# Designing a nanobody against a ribonuclease P protein

The target was the protein component of ribonuclease P from Buchnera aphidicola.

Target sequence: MNKICLFFFTEEFRLSKAVHFNFVFTKPFRVKISEIILLGRYNSLKNSRIGISISKKNIKYAHERNRLKRVIRETFRVSKCRMIGIDFIIIVTKNAVKINSSIFREKLNRLWLNVFKKKIFYQ

Starting nanobody, numbered sequentially along the chain: QVQLQESGGGLVQPGGSLRLSCAASGDTSNIVVVGWYRQAPGHQRELVAVKIIYGMTNYTESVKGRFTISRDNARKMVYLQMNSLKPEDTAVYYCNALDAGGDDDDDEGYDYWGQGTQVTVSS

This is the structural model for those sequences.
């Protein structure tokens, strides 16, 4: 709703420090599709945060890795998962090379919706 | 299916070193994260080291600079080199591997754990 807060919170929604990645790795829940493994853990904040791992071995060109990161961040930003207080680590598998961006975006939108439903109704 | 077996634990004096090994057997082609966790009596299991395959490597703060996780893909081995050991490092150490799985998997995710190896640091 408040668009000014979106600009101000881009770094606030990014999982960037090793200690925050380690927090998730210690006791994550998992959701996976063939292109993405999502790890998550409640952080006790209002907002969710996202960290993205894309292997240079699987996706050689930096502009492609950056494009995939952008799609992931864009779908997250408009999803209901943004404000449920979960730290997410998104691991892009080699299978993401096999699908185009339109299919990748559709799968991500479905993934975020499924995560939201699962966590809202069972927590 | 993947099976994990740890070895290399034992009794060591403070300041000493140990190298833990984790042998993987079975189909490891879809393993995307490997890690070492530890659990001391009366404590929750905690992360020690985690490596996303071809991606980030993180350590819990108390072992950073002293412990190193590494892999040998050809031998299907994961290692934890532990230097400058302290009594606080005494625990059962567990190897962990996260499997991305195949194309269609609707469970919560899938990970493998070894049975653990005891490390005791005492004078």

All structures and binding outcomes here are computational predictions, and none has been measured.

1. The first mutant combined V50I, N58S and G101D, and its predicted effect was strongly negative. In the starting binder's CDR2 loop, V50 rested against target F25, while N58 met target A18 and hydrogen-bonded to N22. The mutant could not be placed reliably on the target. A shorter serine may have lost that bond, but no change was tested alone.

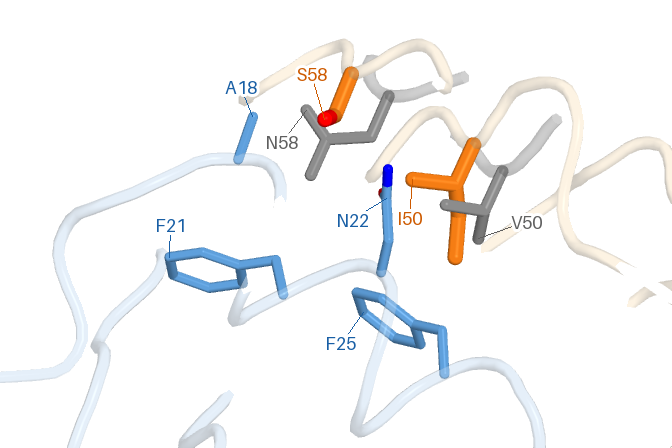
N58S and V50I near target A18, F21, N22 and F25, with old side chains gray, new ones orange and target residues blue. The close-ups each come from a single predicted structure, whose polar contacts are dashed; the description keeps to bonds found in a majority of the models.

2. G55N with G102E was predicted to impair binding severely, so the start remained the incumbent, or best design so far. The two glycines had only grazed target S53 and K32, respectively, and no convincing complex emerged without them. Glycine permits backbone turns that other residues resist, which either loop may have needed.

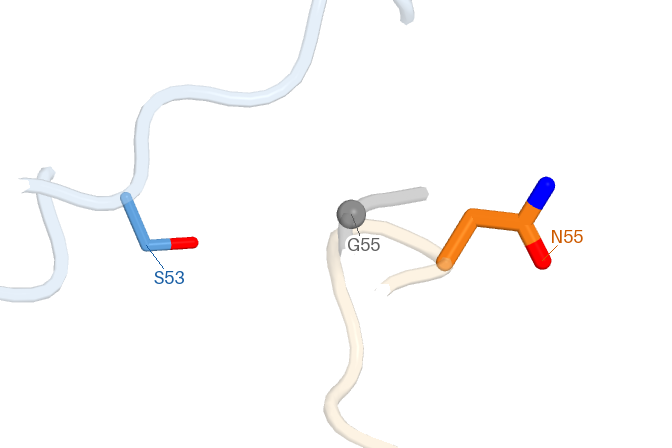
G55N beside target S53.

3. I53E and D105V together had a positive predicted effect, and this mutant became the incumbent. Binder E53 brushed target S55, while V105, like the aspartate before it, hardly met target K32. The clearer gains lay elsewhere in the CDR3 loop, where the G101 backbone hydrogen-bonded to target K32 and binder Y110 packed against that lysine. The benefit may therefore have been indirect.

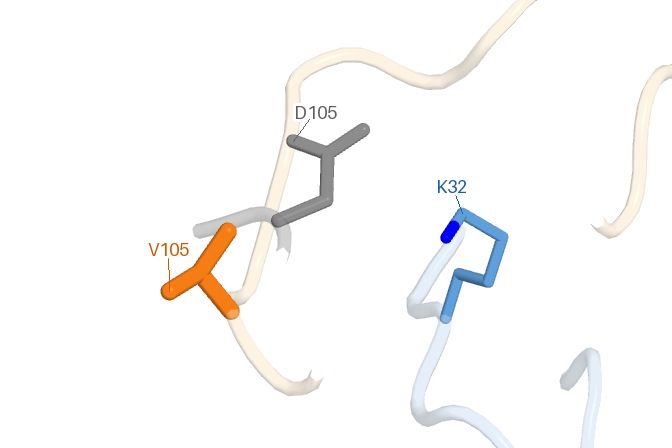
D105V beside target K32.

4. For L98D, D99E and D103W, the predicted effect was strongly negative. Binder L98 had lain against target R30 and I37, whereas the two aspartates made only glancing contacts. The mutant had no dependable bound arrangement. Putting a charge against hydrophobic I37 was a plausible cost, although the bulky tryptophan could also have mattered.

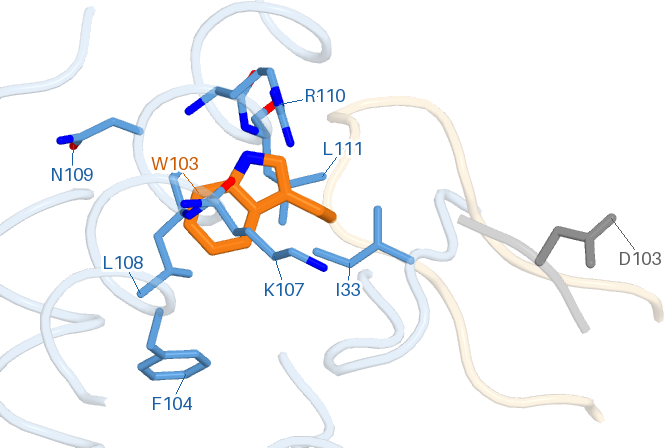
D103W laid onto the earlier design's pose, with target residues including I33, F104, K107 and L108.

5. The combination of N30R, N58S and Y59H was predicted to impair binding greatly. Both the N58 side chain and the Y59 backbone had hydrogen-bonded to target N22, while N30 only skimmed target K94. No reliable complex was found. This second setback involving N58S suggested that the asparagine mattered, without isolating it.

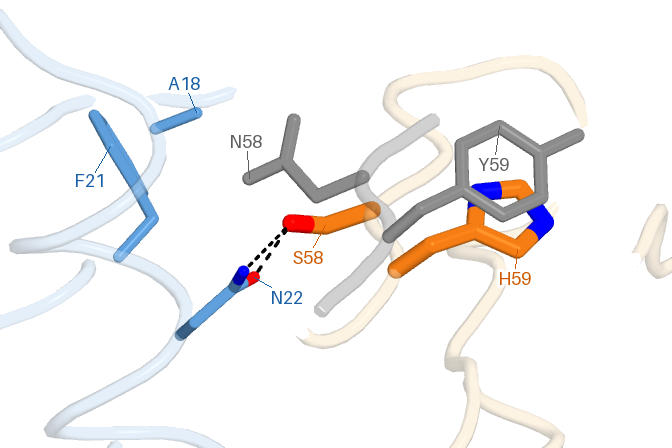
N58S and Y59H near target A18, F21 and N22.

6. On its own, D103I had a strongly negative predicted effect. The aspartate had made only faint contact with target K32 and S34, yet the mutant could not be positioned with confidence. Those contacts did not explain so large a loss. An acidic, water-friendly residue may have suited this loop beside a positively charged target.

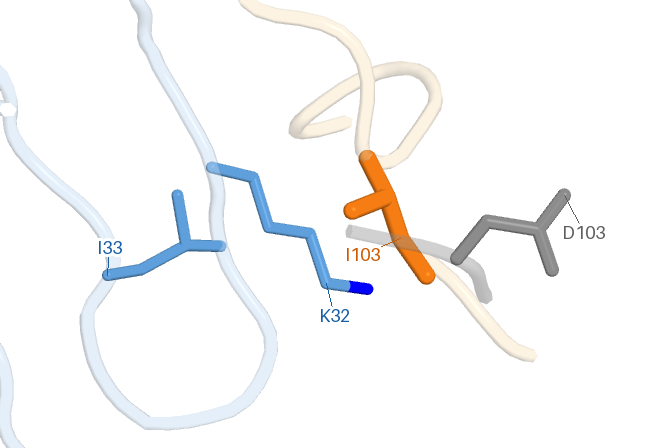
D103I near target K32 and I33.

7. Pairing A100L with D104Y was predicted to impair binding sharply. Binder A100 had fitted against target I37 and T93, and D104 had lightly touched target I33 and S34. Leucine may have been too large for the alanine's space, but there was no trustworthy model of the mutant complex to confirm it.

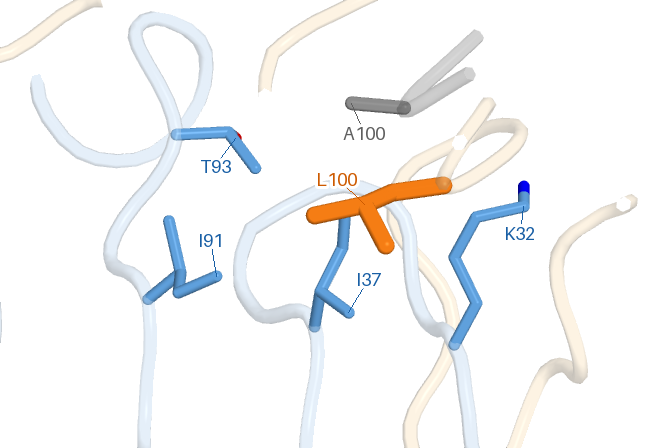
A100L laid onto the earlier design's pose, among target K32, I37, I91 and T93.

8. G101D, D104Y and Y110F were predicted to improve binding, and all three were carried forward. Binder D101 kept the backbone hydrogen bond to target K32, and Y104 lay against target R30 and K32, whose long side chains can support an aromatic ring. The ring at binder position 110 moved from target K32 to P28, while binder D111 lost its packing against target R30. Since tyrosine was acceptable at 104 here, A100L became the likelier culprit in the previous mutant.

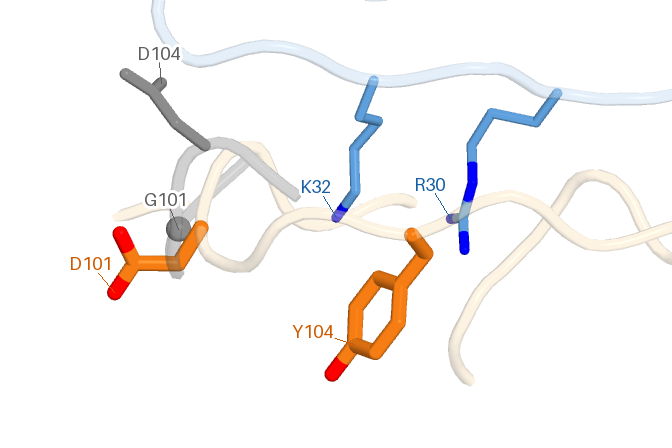
D104Y and G101D near target R30 and K32, with the old binder laid onto the new pose.

9. The predicted effect of G102D plus G109D was negative. Binder G109 had sat loosely by target P28, F29, R30 and L39, but D109 found no consistent partner, and D102 only grazed target S34. Binder Y104 lost its contact with target R30, although binder L47, F110 and D111 gained packing. Extra negative charge was apparently not enough to suit this basic target.

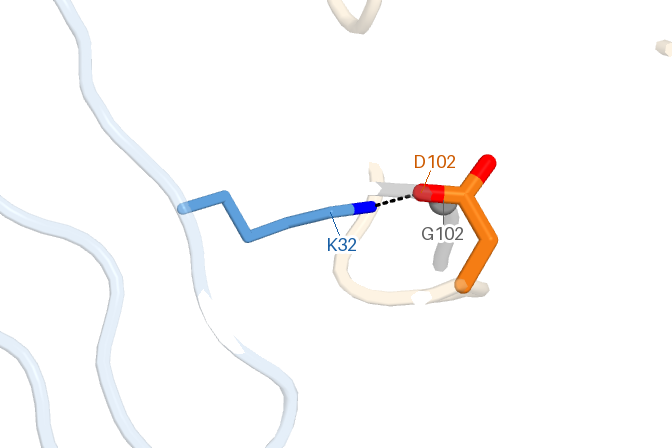
G102D beside target K32.

10. A mutant carrying V50R, G102R and D107E was predicted to impair binding heavily. It yielded no credible placement. Of the replaced residues, only V50 had made a substantial contact, against target F25. A long, charged arginine probably suited that aromatic surface poorly, though the other changes could have contributed.

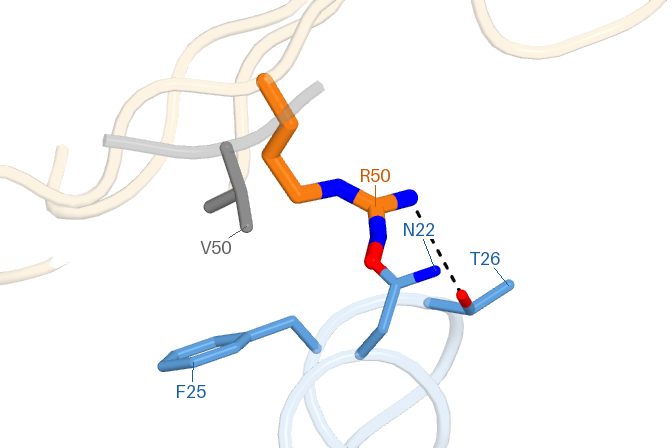
V50R near target N22, F25 and T26.

11. With L98D and F110H, the predicted effect was strongly negative. Binder L98 had nestled against target R30, I37 and L39, and F110 against target P28. Both changes made hydrophobic side chains more polar, and the binding geometry became uncertain. As in mutant 4, the loss of leucine was a reasonable suspect.

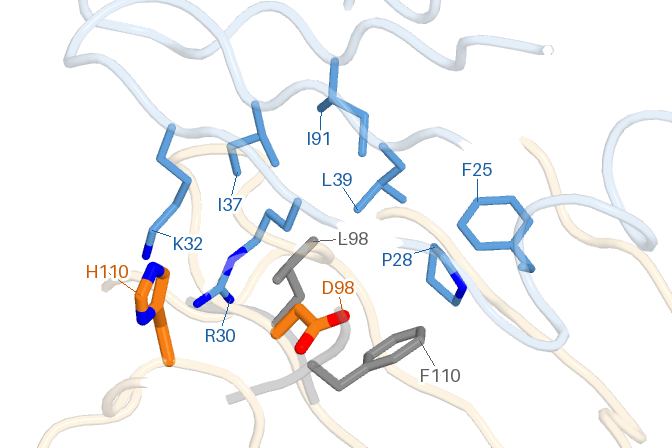
L98D and F110H laid onto the earlier design's pose, with target residues including P28, R30, I37 and L39.

12. The single change Y104P was predicted to improve binding and produced the next incumbent. Tyrosine had packed against target R30 and K32, whereas proline scarcely reached R30, so the contacts did not account for the gain. Proline restricts the backbone and may have favored a useful CDR3 shape.

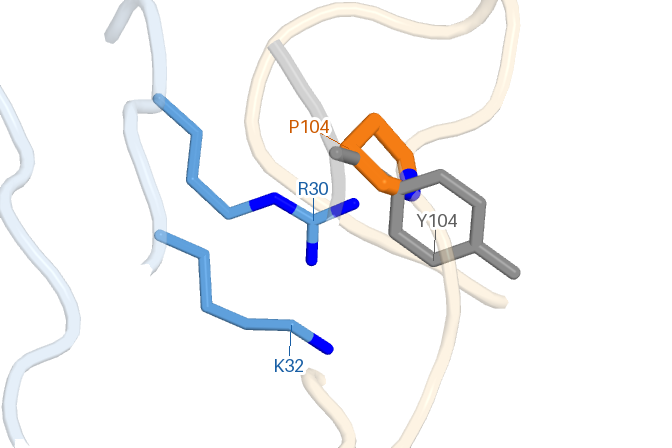
Y104P near target R30 and K32.

13. Together, I52V, Y54K and Y59D had a strongly negative predicted effect. In the incumbent, I52 leaned on target F25, Y54 leaned on target K57, and the Y59 backbone bonded to target N22. The mutant had no well-defined position on the target. Valine may have weakened the hydrophobic fit, and the new lysine may have repelled K57.

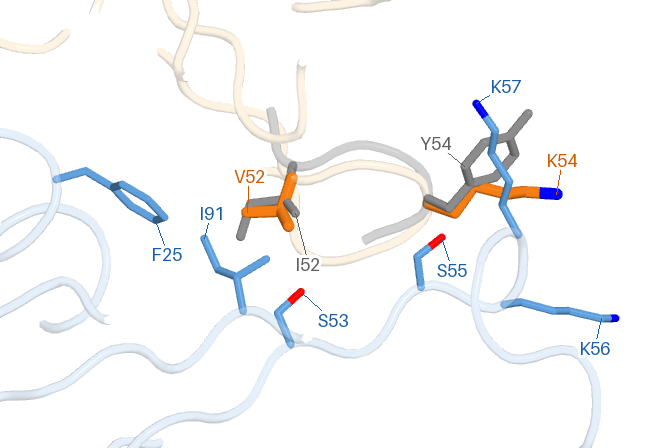
I52V and Y54K with target residues including F25, S55, K57 and I91.

14. Y54D, A100T and P104D were predicted to improve binding, and this mutant took over as incumbent. Where Y54 had simply packed against target K57, D54 also hydrogen-bonded to target S55 and the backbone of K56 and K57, a good role for a compact hydrogen-bond acceptor. Binder T100 settled against target T93. The restored D104 formed a salt bridge with target R30 and a backbone-to-backbone hydrogen bond with K32. Nearby, binder D99 and D107 gained salt bridges to target K32 and K119, respectively, and the binder's D106 backbone paired with that of target R30. The gain could not be assigned to any one change.

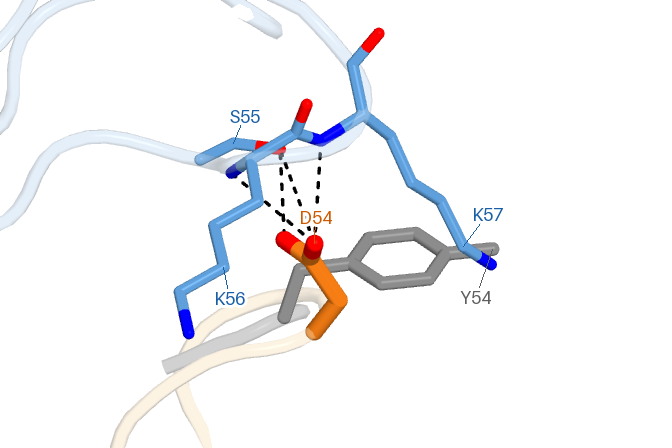
Y54D beside target S55, K56 and K57.

15. Introducing D54Y, N58A and D104Y was predicted to impair binding by a wide margin. Binder Y54 still packed and hydrogen-bonded with target K57 but lost the wider network around S55. Binder A58 touched target F21 and could not replace the side-chain bond to N22. Binder Y104 packed against target R30, V31 and K118, giving up the salt bridge and backbone bond. New packing seemed a poor exchange for these polar contacts, even though D104Y had been part of an earlier gain.

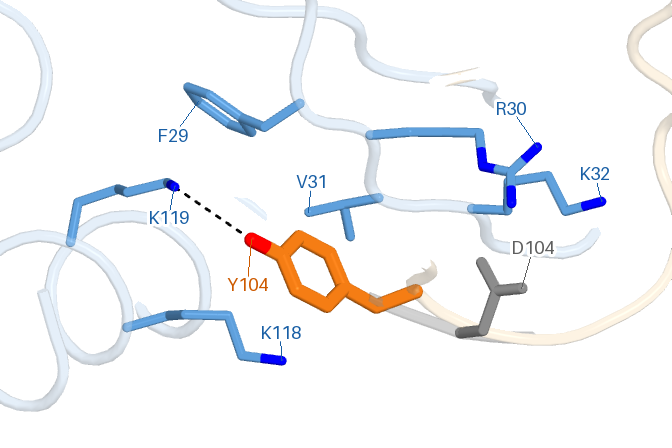
D104Y with target residues including R30, V31, K32 and K118.

16. S29V, G102P and G109S gave a negative predicted effect. The backbone of binder G109 had hydrogen-bonded to target P28 and R30, but serine only brushed them. Binder P102 gained packing against target I33, while V29 lost a faint contact with target K94. Binder D103 took over the salt bridge to target R30 from D104, which also lost its backbone bond to K32. Replacing either glycine may have shifted the loop.

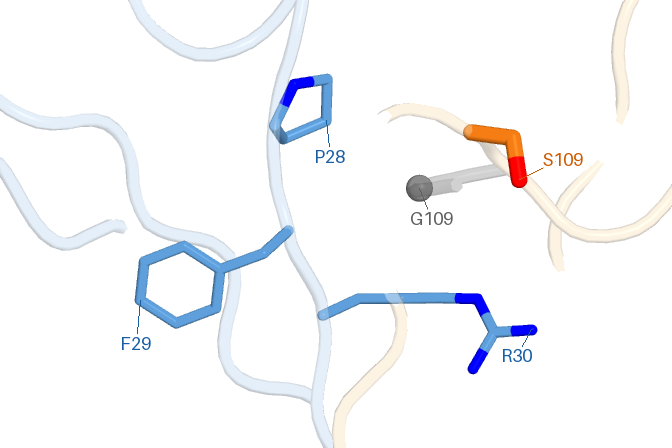
G109S near target P28, F29 and R30.

The best design overall was mutant 14, which had a confidently modelled interface and was predicted to bind far better than the start. It retained I53E, Y54D, A100T, G101D, D105V and Y110F, with position 104 back at its original aspartate.

Final sequence: QVQLQESGGGLVQPGGSLRLSCAASGDTSNIVVVGWYRQAPGHQRELVAVKIEDGMTNYTESVKGRFTISRDNARKMVYLQMNSLKPEDTAVYYCNALDTDGDDVDDEGFDYWGQGTQVTVSS

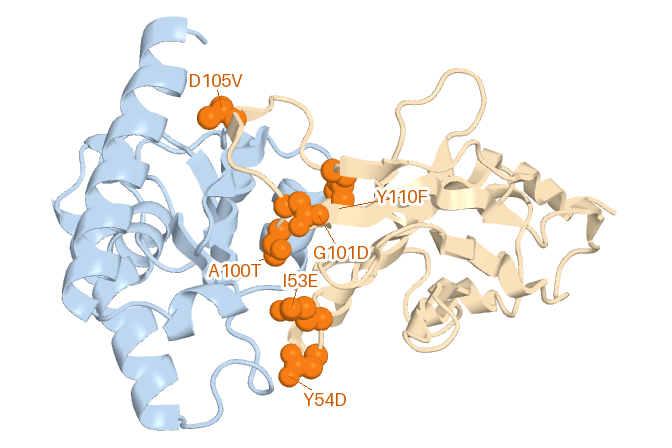
The whole final complex, with the target pale blue, the binder pale orange and side chains that differ from the start as orange spheres.

The predictions favored a hydrophobic center surrounded by well-placed polar groups. Binder Y37, V50, I52 and M56 covered target F25, L98 lay against target R30, I37 and L39, and F110 met target P28. At the edges, the best design used asparagine at binder position 58 to bond with target N22, and aspartate at 54 to engage the target's S55 to K57 loop. Its acidic CDR3 paired D99, D104, D106, D107 and D111 with target R30, K32 and K119, supported by backbone hydrogen bonds.

The clearest change to avoid was D103I, which was predicted to be very harmful alone. Less certainly, because the changes came in groups, the predictions favored keeping charge out of binder positions 50 and 98, avoiding a shorter side chain at 58 or a lysine at 54, keeping 100 small, and leaving the glycines at 55, 102 and 109 in place.